A minibinder against a DUF386 domain-containing protein

A phenylalanine presents its aromatic ring from a β-strand of the target, a DUF386 domain-containing protein from Lentisphaerota, amid mostly polar and charged neighbours. The binder that covers it is a helical protein of 92 residues. All structures and binding effects described here are computed, not measured.

Target sequence: MIYDNWENLIKYSALMPDAIAVIEKFMAAVTAETPSGSYPLIGNEVKASVFDSKTNPLEKGVFEIHRQYMDLQTMLIGEEINYCRVTSNGLKPTMEFDVEKDYQLFGVDLSGAAKLLLKRNCFVIYFPEEAHLTSSTVNGESQTIKKIVFKIRYQN

Starting binder: MEELIRLLRELVEGYKKLYAEVQENPFKFAEKAKQIREAYKKAPPEGKIETLERFIRKAEEIDVVELDTPQEGRDFRGAILVLLEELLREAQ

A model of the two together, with the target as the first chain:
């Protein structure tokens, strides 16, 4: 997991130079008026999902992992809480891993989880196998947000 | 009112088809939203609140895991709810 300010994005270019370059270009072009939708950036390697959406109460949350793709997540409008763990170890799986959709779900257990505030000025990267629960309410009340999720293929 | 209800069904009950279209063209959601806002303005005020409240309840029941990952499914359901709640506020 990487949690950092946008001004520090360049530090990570050596990890995924093509992905970071297109993400940087996309972020320079997006605005509050960018339509909700799915934006392919590099074939099946990098995609951006931009949506006006809502935060959810923690009681409705789930932990998820991916294996084929990484997430880079940020906000255009508003704030949300993310919870993340280094692995899914100790979480109770609620399904078998879905190879086609690239995810597995787990019950909520915040023991050993990091709590992150996600805002426009920062981003978070979740690597494969890192359990994350996203779009949680900041103060217990569902709020309207505008969110970007980049999917970045890990190892082709 | 008939046109508004037809478009709301396409948005909320037809959400799987709309989601698939949005994956191919990022502007499809905004286009659908524009059609709904135009039909909303033409519809008589009687019945708007009840209709919108009914569709909001339906949208809250959308099974997000059937669409994609829970993250993307929730974001799409969220976009539907944001639009409906905007219209509900305008009707009140």
């Amino acid at each position: 997991m990487i949690y950092d300010n946008w001004e520090n994005l360049i530090k990570y270019s050596a990890l995924m130079p093509d992905a970071i370059a297109v993400i940087e270009k996309f972020m320079a072009a997006v605005t509050a008026e960018t339509p909700s939708g799915s934006y392919p950036l590099i074939g099946n390697e990098v995609k951006a999902s931009v949506f006006d959406s809502k935060t959810n109460p923690l009681e409705k949350g789930v932990f998820e992992i991916h294996r084929q793709y990484m997430d880079l997540q940020t906000m255009l409008i508003g704030e949300e809480i993310n919870y993340c763990r280094v692995t899914s170890n100790g979480l109770k799986p609620t399904m078998e891993f879905d190879v086609e959709k690239d995810y597995q779900l787990f019950g909520v257990d915040l023991s050993g989880a990091a709590k992150l505030l996600l805002k426009r000025n920062c981003f978070v990267i979740y690597f494969p196998e890192e359990a994350h629960l996203t779009s949680s309410t900041v103060n217990g009340e569902s709020q309207t947000i505008k969110k970007i999720v980049f999917k970045i293929r890990y190892q082709n | 009112m008939e046109e508004l209800i037809r478009l709301l069904r396409e948005l909320v009950e037809g959400y799987k088809k709309l989601y698939a279209e949005v994956q191919e063209n990022p502007f499809k959601f905004a286009e659908k939203a524009k059609q709904i806002r135009e039909a909303y303005k033409k519809a008589p005020p009687e019945g708007k609140i009840e209709t919108l409240e009914r569709f909001i309840r339906k949208a809250e029941e959308i099974d997000v895991v059937e669409l994609d990952t829970p993250q993307e499914g929730r974001d799409f359901r969220g976009a539907i709810l944001v639009l409906l709640e905007e219209l509900l506020r305008e009707a009140q």

The ring belongs to target F51, and D75 and F76 of the binder's fourth helix rest against it. Along that helix, Q71 hydrogen-bonds to target T134, V82 lies over target D52, S53, K54 and T144, and E85 pairs with target K54. Each trial makes substitutions in the parent, the best binder so far.

Trial 1 makes F29Q and E85K, which are predicted to compromise binding severely. In the parent, F29 of the second helix only grazes target S36, while E85 forms a salt bridge with target K54. The variant cannot be placed reliably, but setting lysine against lysine is a plausible cause.

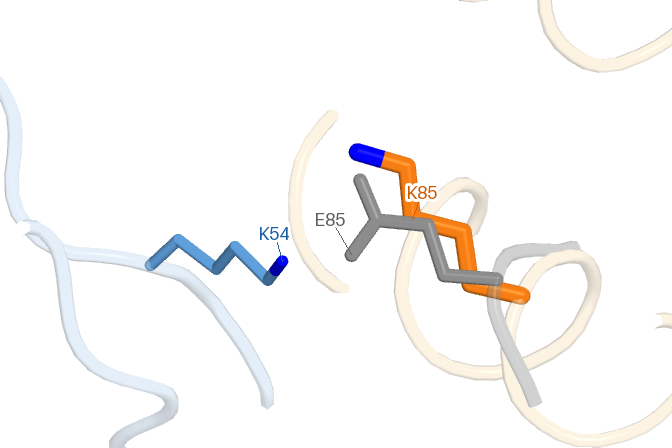
E85K beside target K54, with the old side chain in gray, the new in orange and the target in blue. Only one of the repeated predictions is pictured each time, with dashes for its possible hydrogen bonds; a bond that most other predictions lack is treated as absent in the text.

The computed outcome of F76Y and G78S, in trial 2, is a large loss of binding. No dependable arrangement emerges. Binder F76 had leaned on target F51, and G78 had skimmed target D52, S53 and K54, so either enlarged side chain may crowd the strand.

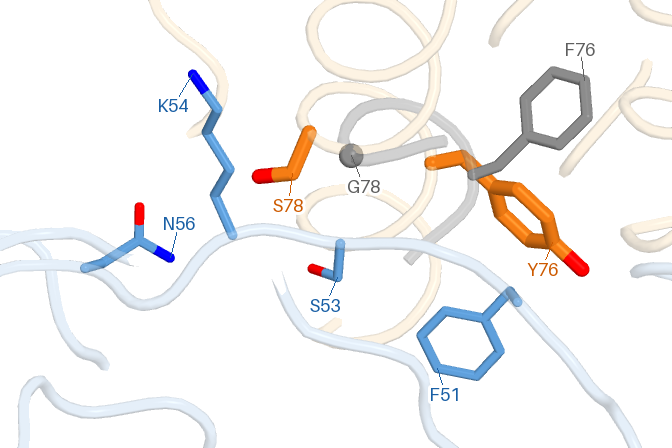
G78S and F76Y with target F51, S53, K54 and N56.

Trial 3 introduces Q71E and D75H; relative to the parent, predicted binding deteriorates sharply. Binder E71 trades the hydrogen bond to target T134 for one to Q73 and a salt bridge to K151, but sits near the target's acidic E64 and D71, whose repulsion may outweigh those gains. Binder H75 touches target F51 and K147, while binder F76 loses its hold on the ring.

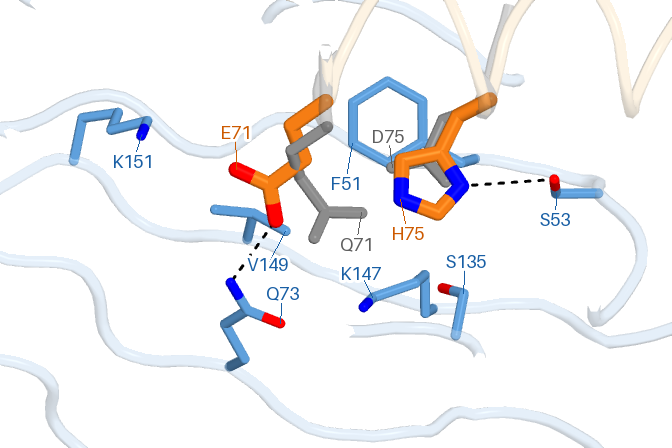
Q71E and D75H with target F51, Q73, K147 and K151.

For D63N and V65S, in trial 4, the computed verdict is detrimental. Both lie in a binder loop, where position 63 makes no lasting contact and position 65 keeps its backbone hydrogen bond to target K101. Binder D75 even gains contact with target K147, so the contacts do not explain the loss.

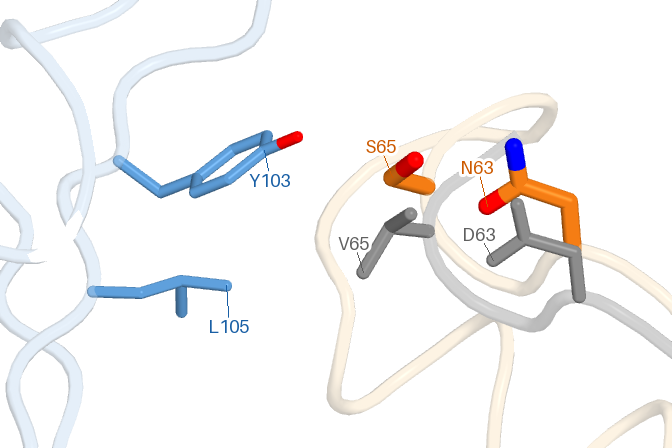
V65S and D63N with target Y103 and L105.

The A30V and E85K variant of trial 5 is modelled as a much weaker binder than the parent. Its placement is uncertain. A30, in the second helix, had only brushed target P35, so suspicion again falls on the charge reversal opposite target K54, though that change is not isolated.

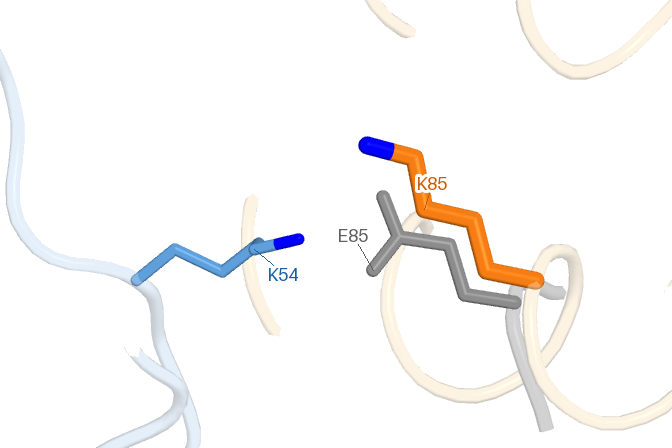
E85K with target K54.

In trial 6, D75L and R89K appear in the model to boost binding. Aspartate 75 had contacted target F51; leucine keeps that contact and adds packing against target K147 and a backbone hydrogen bond to target S53. An aromatic ring and a lysine's hydrocarbon stem probably suit leucine better than a carboxylate, which is costly to strip of water. Binder position 89 stays clear of the target. Both substitutions pass into the new parent.

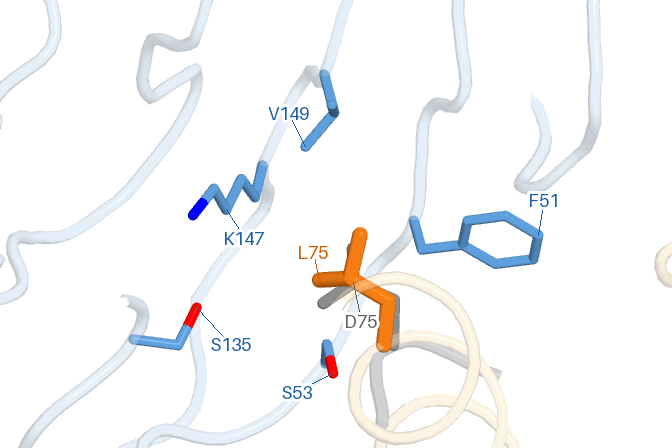
D75L with target F51, S53, K147 and V149.

The predicted outcome of G78R and A79S, in trial 7, is a heavy loss of binding. In the parent, G78 passes close to the target strand and A79 now rests on target F51. The variant finds no convincing fit, perhaps because arginine needs too much room or serine is too polar beside the ring.

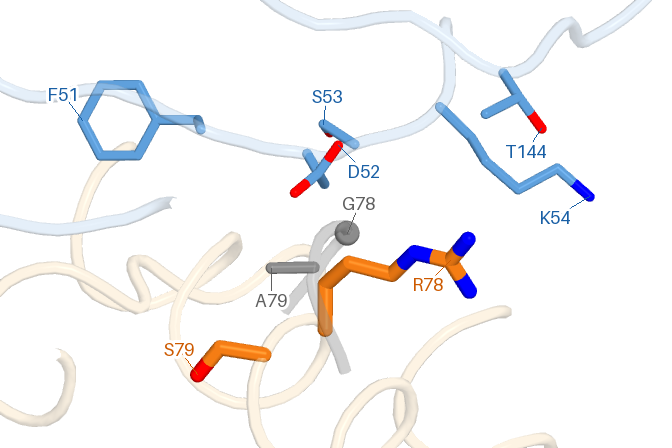
G78R and A79S with target F51, D52, S53 and K54.

Trial 8 brings F76V and A79I, and modelled binding deteriorates greatly. Both positions give up their packing on target F51, although I79 makes a backbone hydrogen bond with target D52. Elsewhere, binder Q71 loses its bonds to target E64 and Q73, and binder T69 leaves target H66. New polar contacts, including a salt bridge from binder E72 to target K47, apparently cannot compensate.

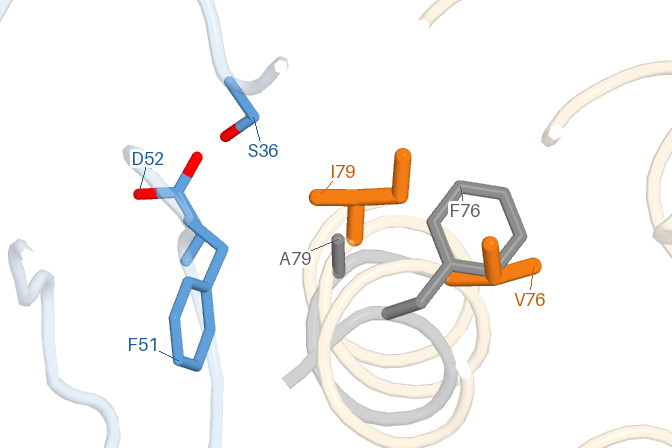
A79I and F76V with target S36, F51 and D52.

For V82M and E85K, in trial 9, the predicted verdict is strongly detrimental. The complex is too uncertain to read. Methionine may overfill the valine's seat on target D52, S53, K54 and T144, while lysine again removes the salt bridge to target K54.

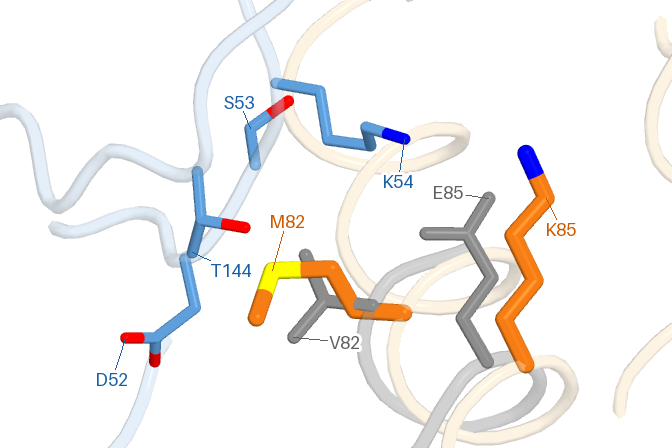
V82M and E85K with target D52, S53, K54 and T144.

Set against the parent, the L75G and A79Y variant of trial 10 is expected to bind far more weakly. It adopts no well-defined position. Glycine removes the side chain that covered target F51 and K147 and tends to loosen a helix, while tyrosine may be too large for the alanine's place by the ring.

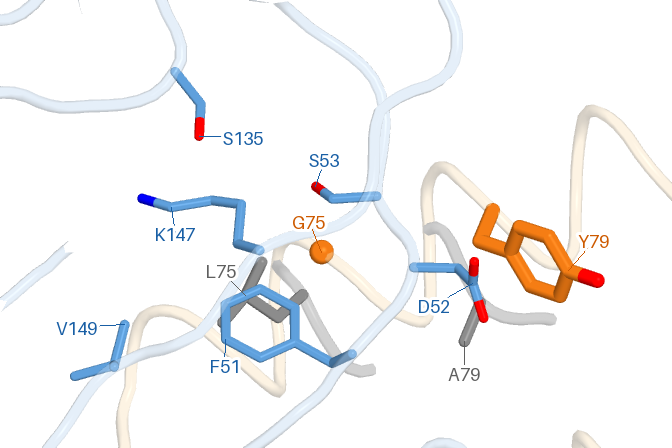
L75G and A79Y with target F51, D52, S53 and K147.

By prediction, E66Q and V82Y in trial 11 compromise binding badly. Binder loop position 66 only brushes target K101, before and after. Tyrosine 82 retains target D52 and T144 but loses the valine's contacts with S53 and K54, which suggests that a compact side chain fits this surface better.

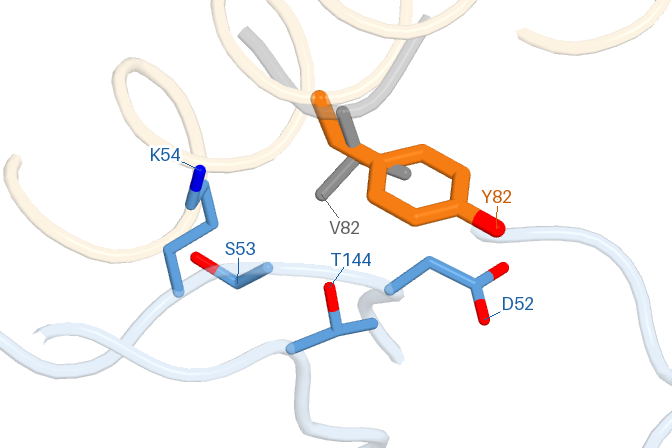
V82Y with target D52, S53, K54 and T144.

The computed outcome of D68Y and E85Q, in trial 12, is no real change in binding, and the parent stays. In the binder loop, Y68 lies against target K101, which aspartate scarcely reached. Binder Q85 replaces the salt bridge to target K54 with a hydrogen bond. Binder V65 gains target L105 as binder V82 loses target T144. A neutral partner may satisfy target K54, or gains and losses may cancel.

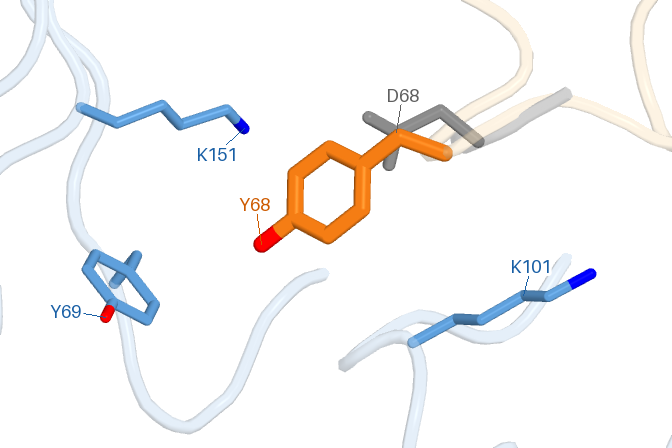
D68Y with target Y69, K101 and K151.

Trial 13 makes Q71N and E72V; relative to the parent, predicted binding falls steeply. The parent's Q71 hydrogen-bonds with target E64, D71, Q73 and T134, and its E72 with target S49. No trustworthy complex results, but asparagine is probably too short for that network, and a valine side chain cannot hydrogen-bond.

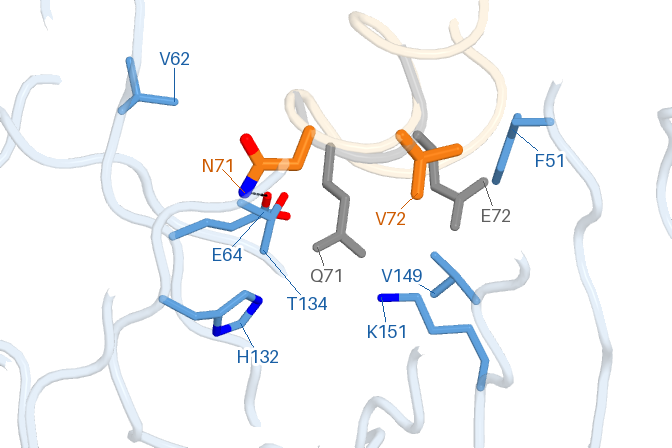
Q71N and E72V with target F51, E64, T134 and V149.

For D68Y and G78K, in trial 14, the modelled verdict is highly detrimental. The variant's position is unresolved. Tyrosine 68, near target K101, is tolerated in trial 12, so the likelier cause is a long lysine where glycine had let the helix approach target D52, S53 and K54.

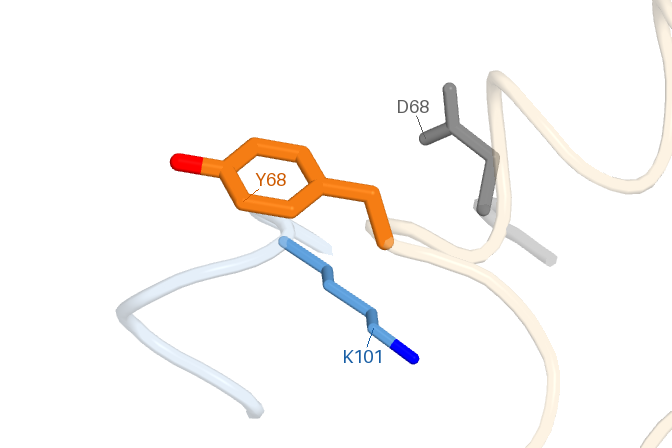
D68Y near target K101, with the variant laid onto the parent's pose.

The K28A and L75D variant of trial 15 is predicted to be a weaker binder than the parent. Position 28, in the second helix, has no persistent contact either way. Aspartate 75 still meets target F51 but gives up K147 and the backbone bond to S53, and binder E72 loses target S49. This reversal supports leucine as the source of the gain in trial 6.

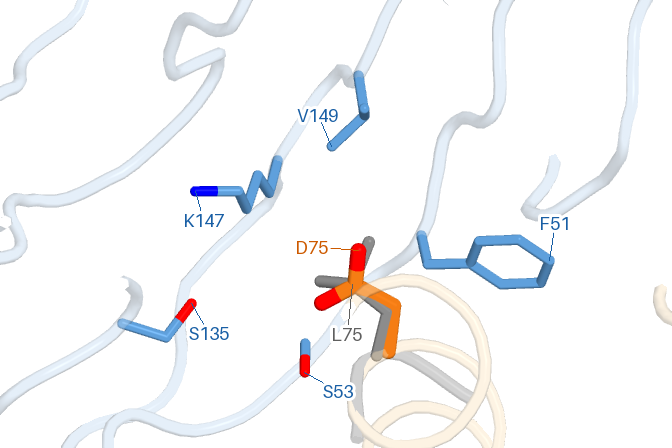
L75D with target F51, S53, K147 and V149.

In trial 16, R74D and L75Y appear in the model to compromise binding severely. No clear binding mode is found. Binder R74 had lightly touched target S53, N56 and V62, and an aspartate there may be repelled by nearby target acids. Tyrosine may also overfill the leucine's place against target F51 and K147.

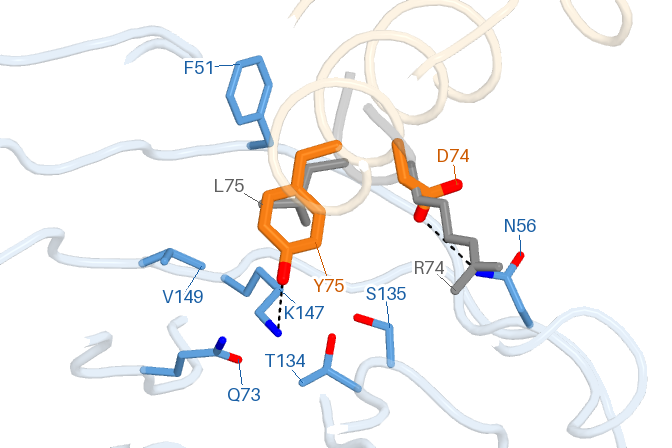
L75Y and R74D with target F51, N56, T134 and K147.

The predicted outcome of D68E and L81V, in trial 17, is essentially unchanged binding, so neither is kept. Both positions remain peripheral, 68 near target K101 and Y103, and 81 near target K54. Binder E72 gains a salt bridge to target K47 while binder T69 loses target Y103, changes that may offset each other.

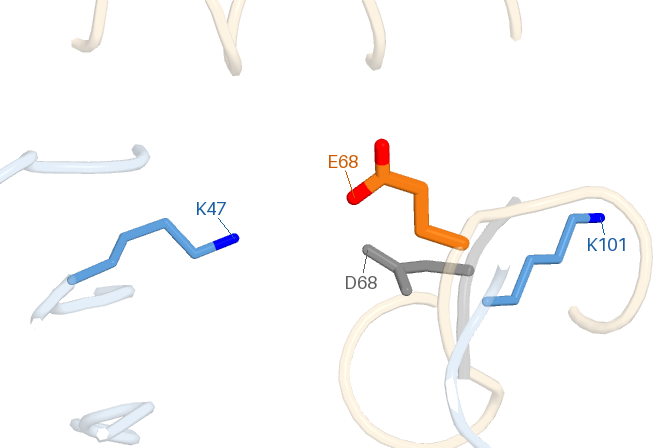
D68E with target K47 and K101.

Trial 18 introduces L4F and E24K; relative to the parent, computed binding improves, and both are carried forward. They lie in the binder's first helix and make no sustained contact with the target before or after. The contacts do not account for the gain, and neither substitution can be credited alone.

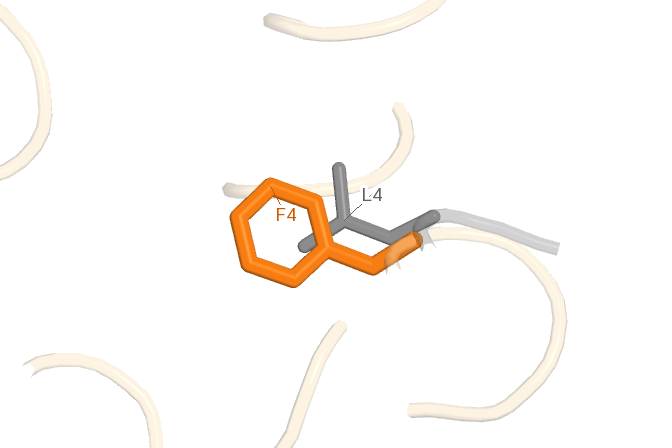
L4F, with no target residue close enough to be drawn.

The best design carries L4F, E24K, D75L and R89K. It is predicted to bind far better than the starting binder, with a confidently modelled interface.

Final binder: MEEFIRLLRELVEGYKKLYAEVQKNPFKFAEKAKQIREAYKKAPPEGKIETLERFIRKAEEIDVVELDTPQEGRLFRGAILVLLEELLKEAQ

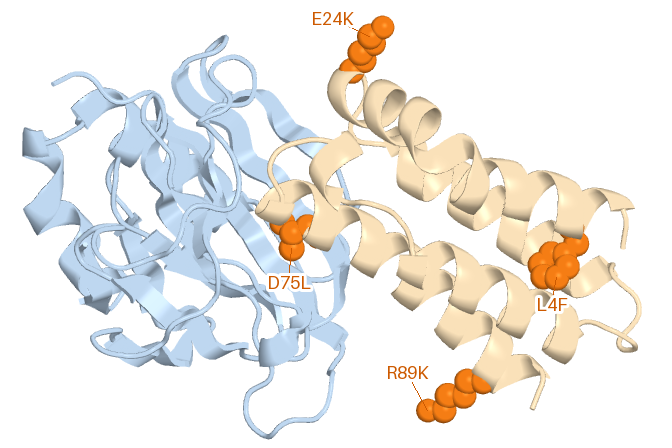
The whole final complex, with the target pale blue, the binder pale orange and the side chains that differ from the start as orange spheres.

The predictions favor a binder whose fourth helix covers target F51 with nonpolar side chains of the proper size: leucine at 75, the best-supported choice, and phenylalanine at 76. Small residues at 78 and 79 and a compact valine at 82 seem to let that helix lie close to the target strand. Polar partners flank this patch, with binder Q71 reaching target E64, Q73 and T134, binder E72 bonding to target S49, and binder R74 pairing with target E64. Opposite target K54, position 85 suits glutamate or perhaps glutamine. At the margins, binder V22, Q23, P26 and F27 meet the target stretch from P35 to Y39, while binder V65, T69 and P70 engage target H66, K101, Y103 and L105.

The predictions disfavor lysine at binder position 85, an acid or a shorter side chain at 71, added bulk at 78, 79 or 82, and replacement of L75 or F76 by the residues tried. Because the substitutions come in pairs, each of these preferences is an inference, firmest where the same position gives the same result with different partners.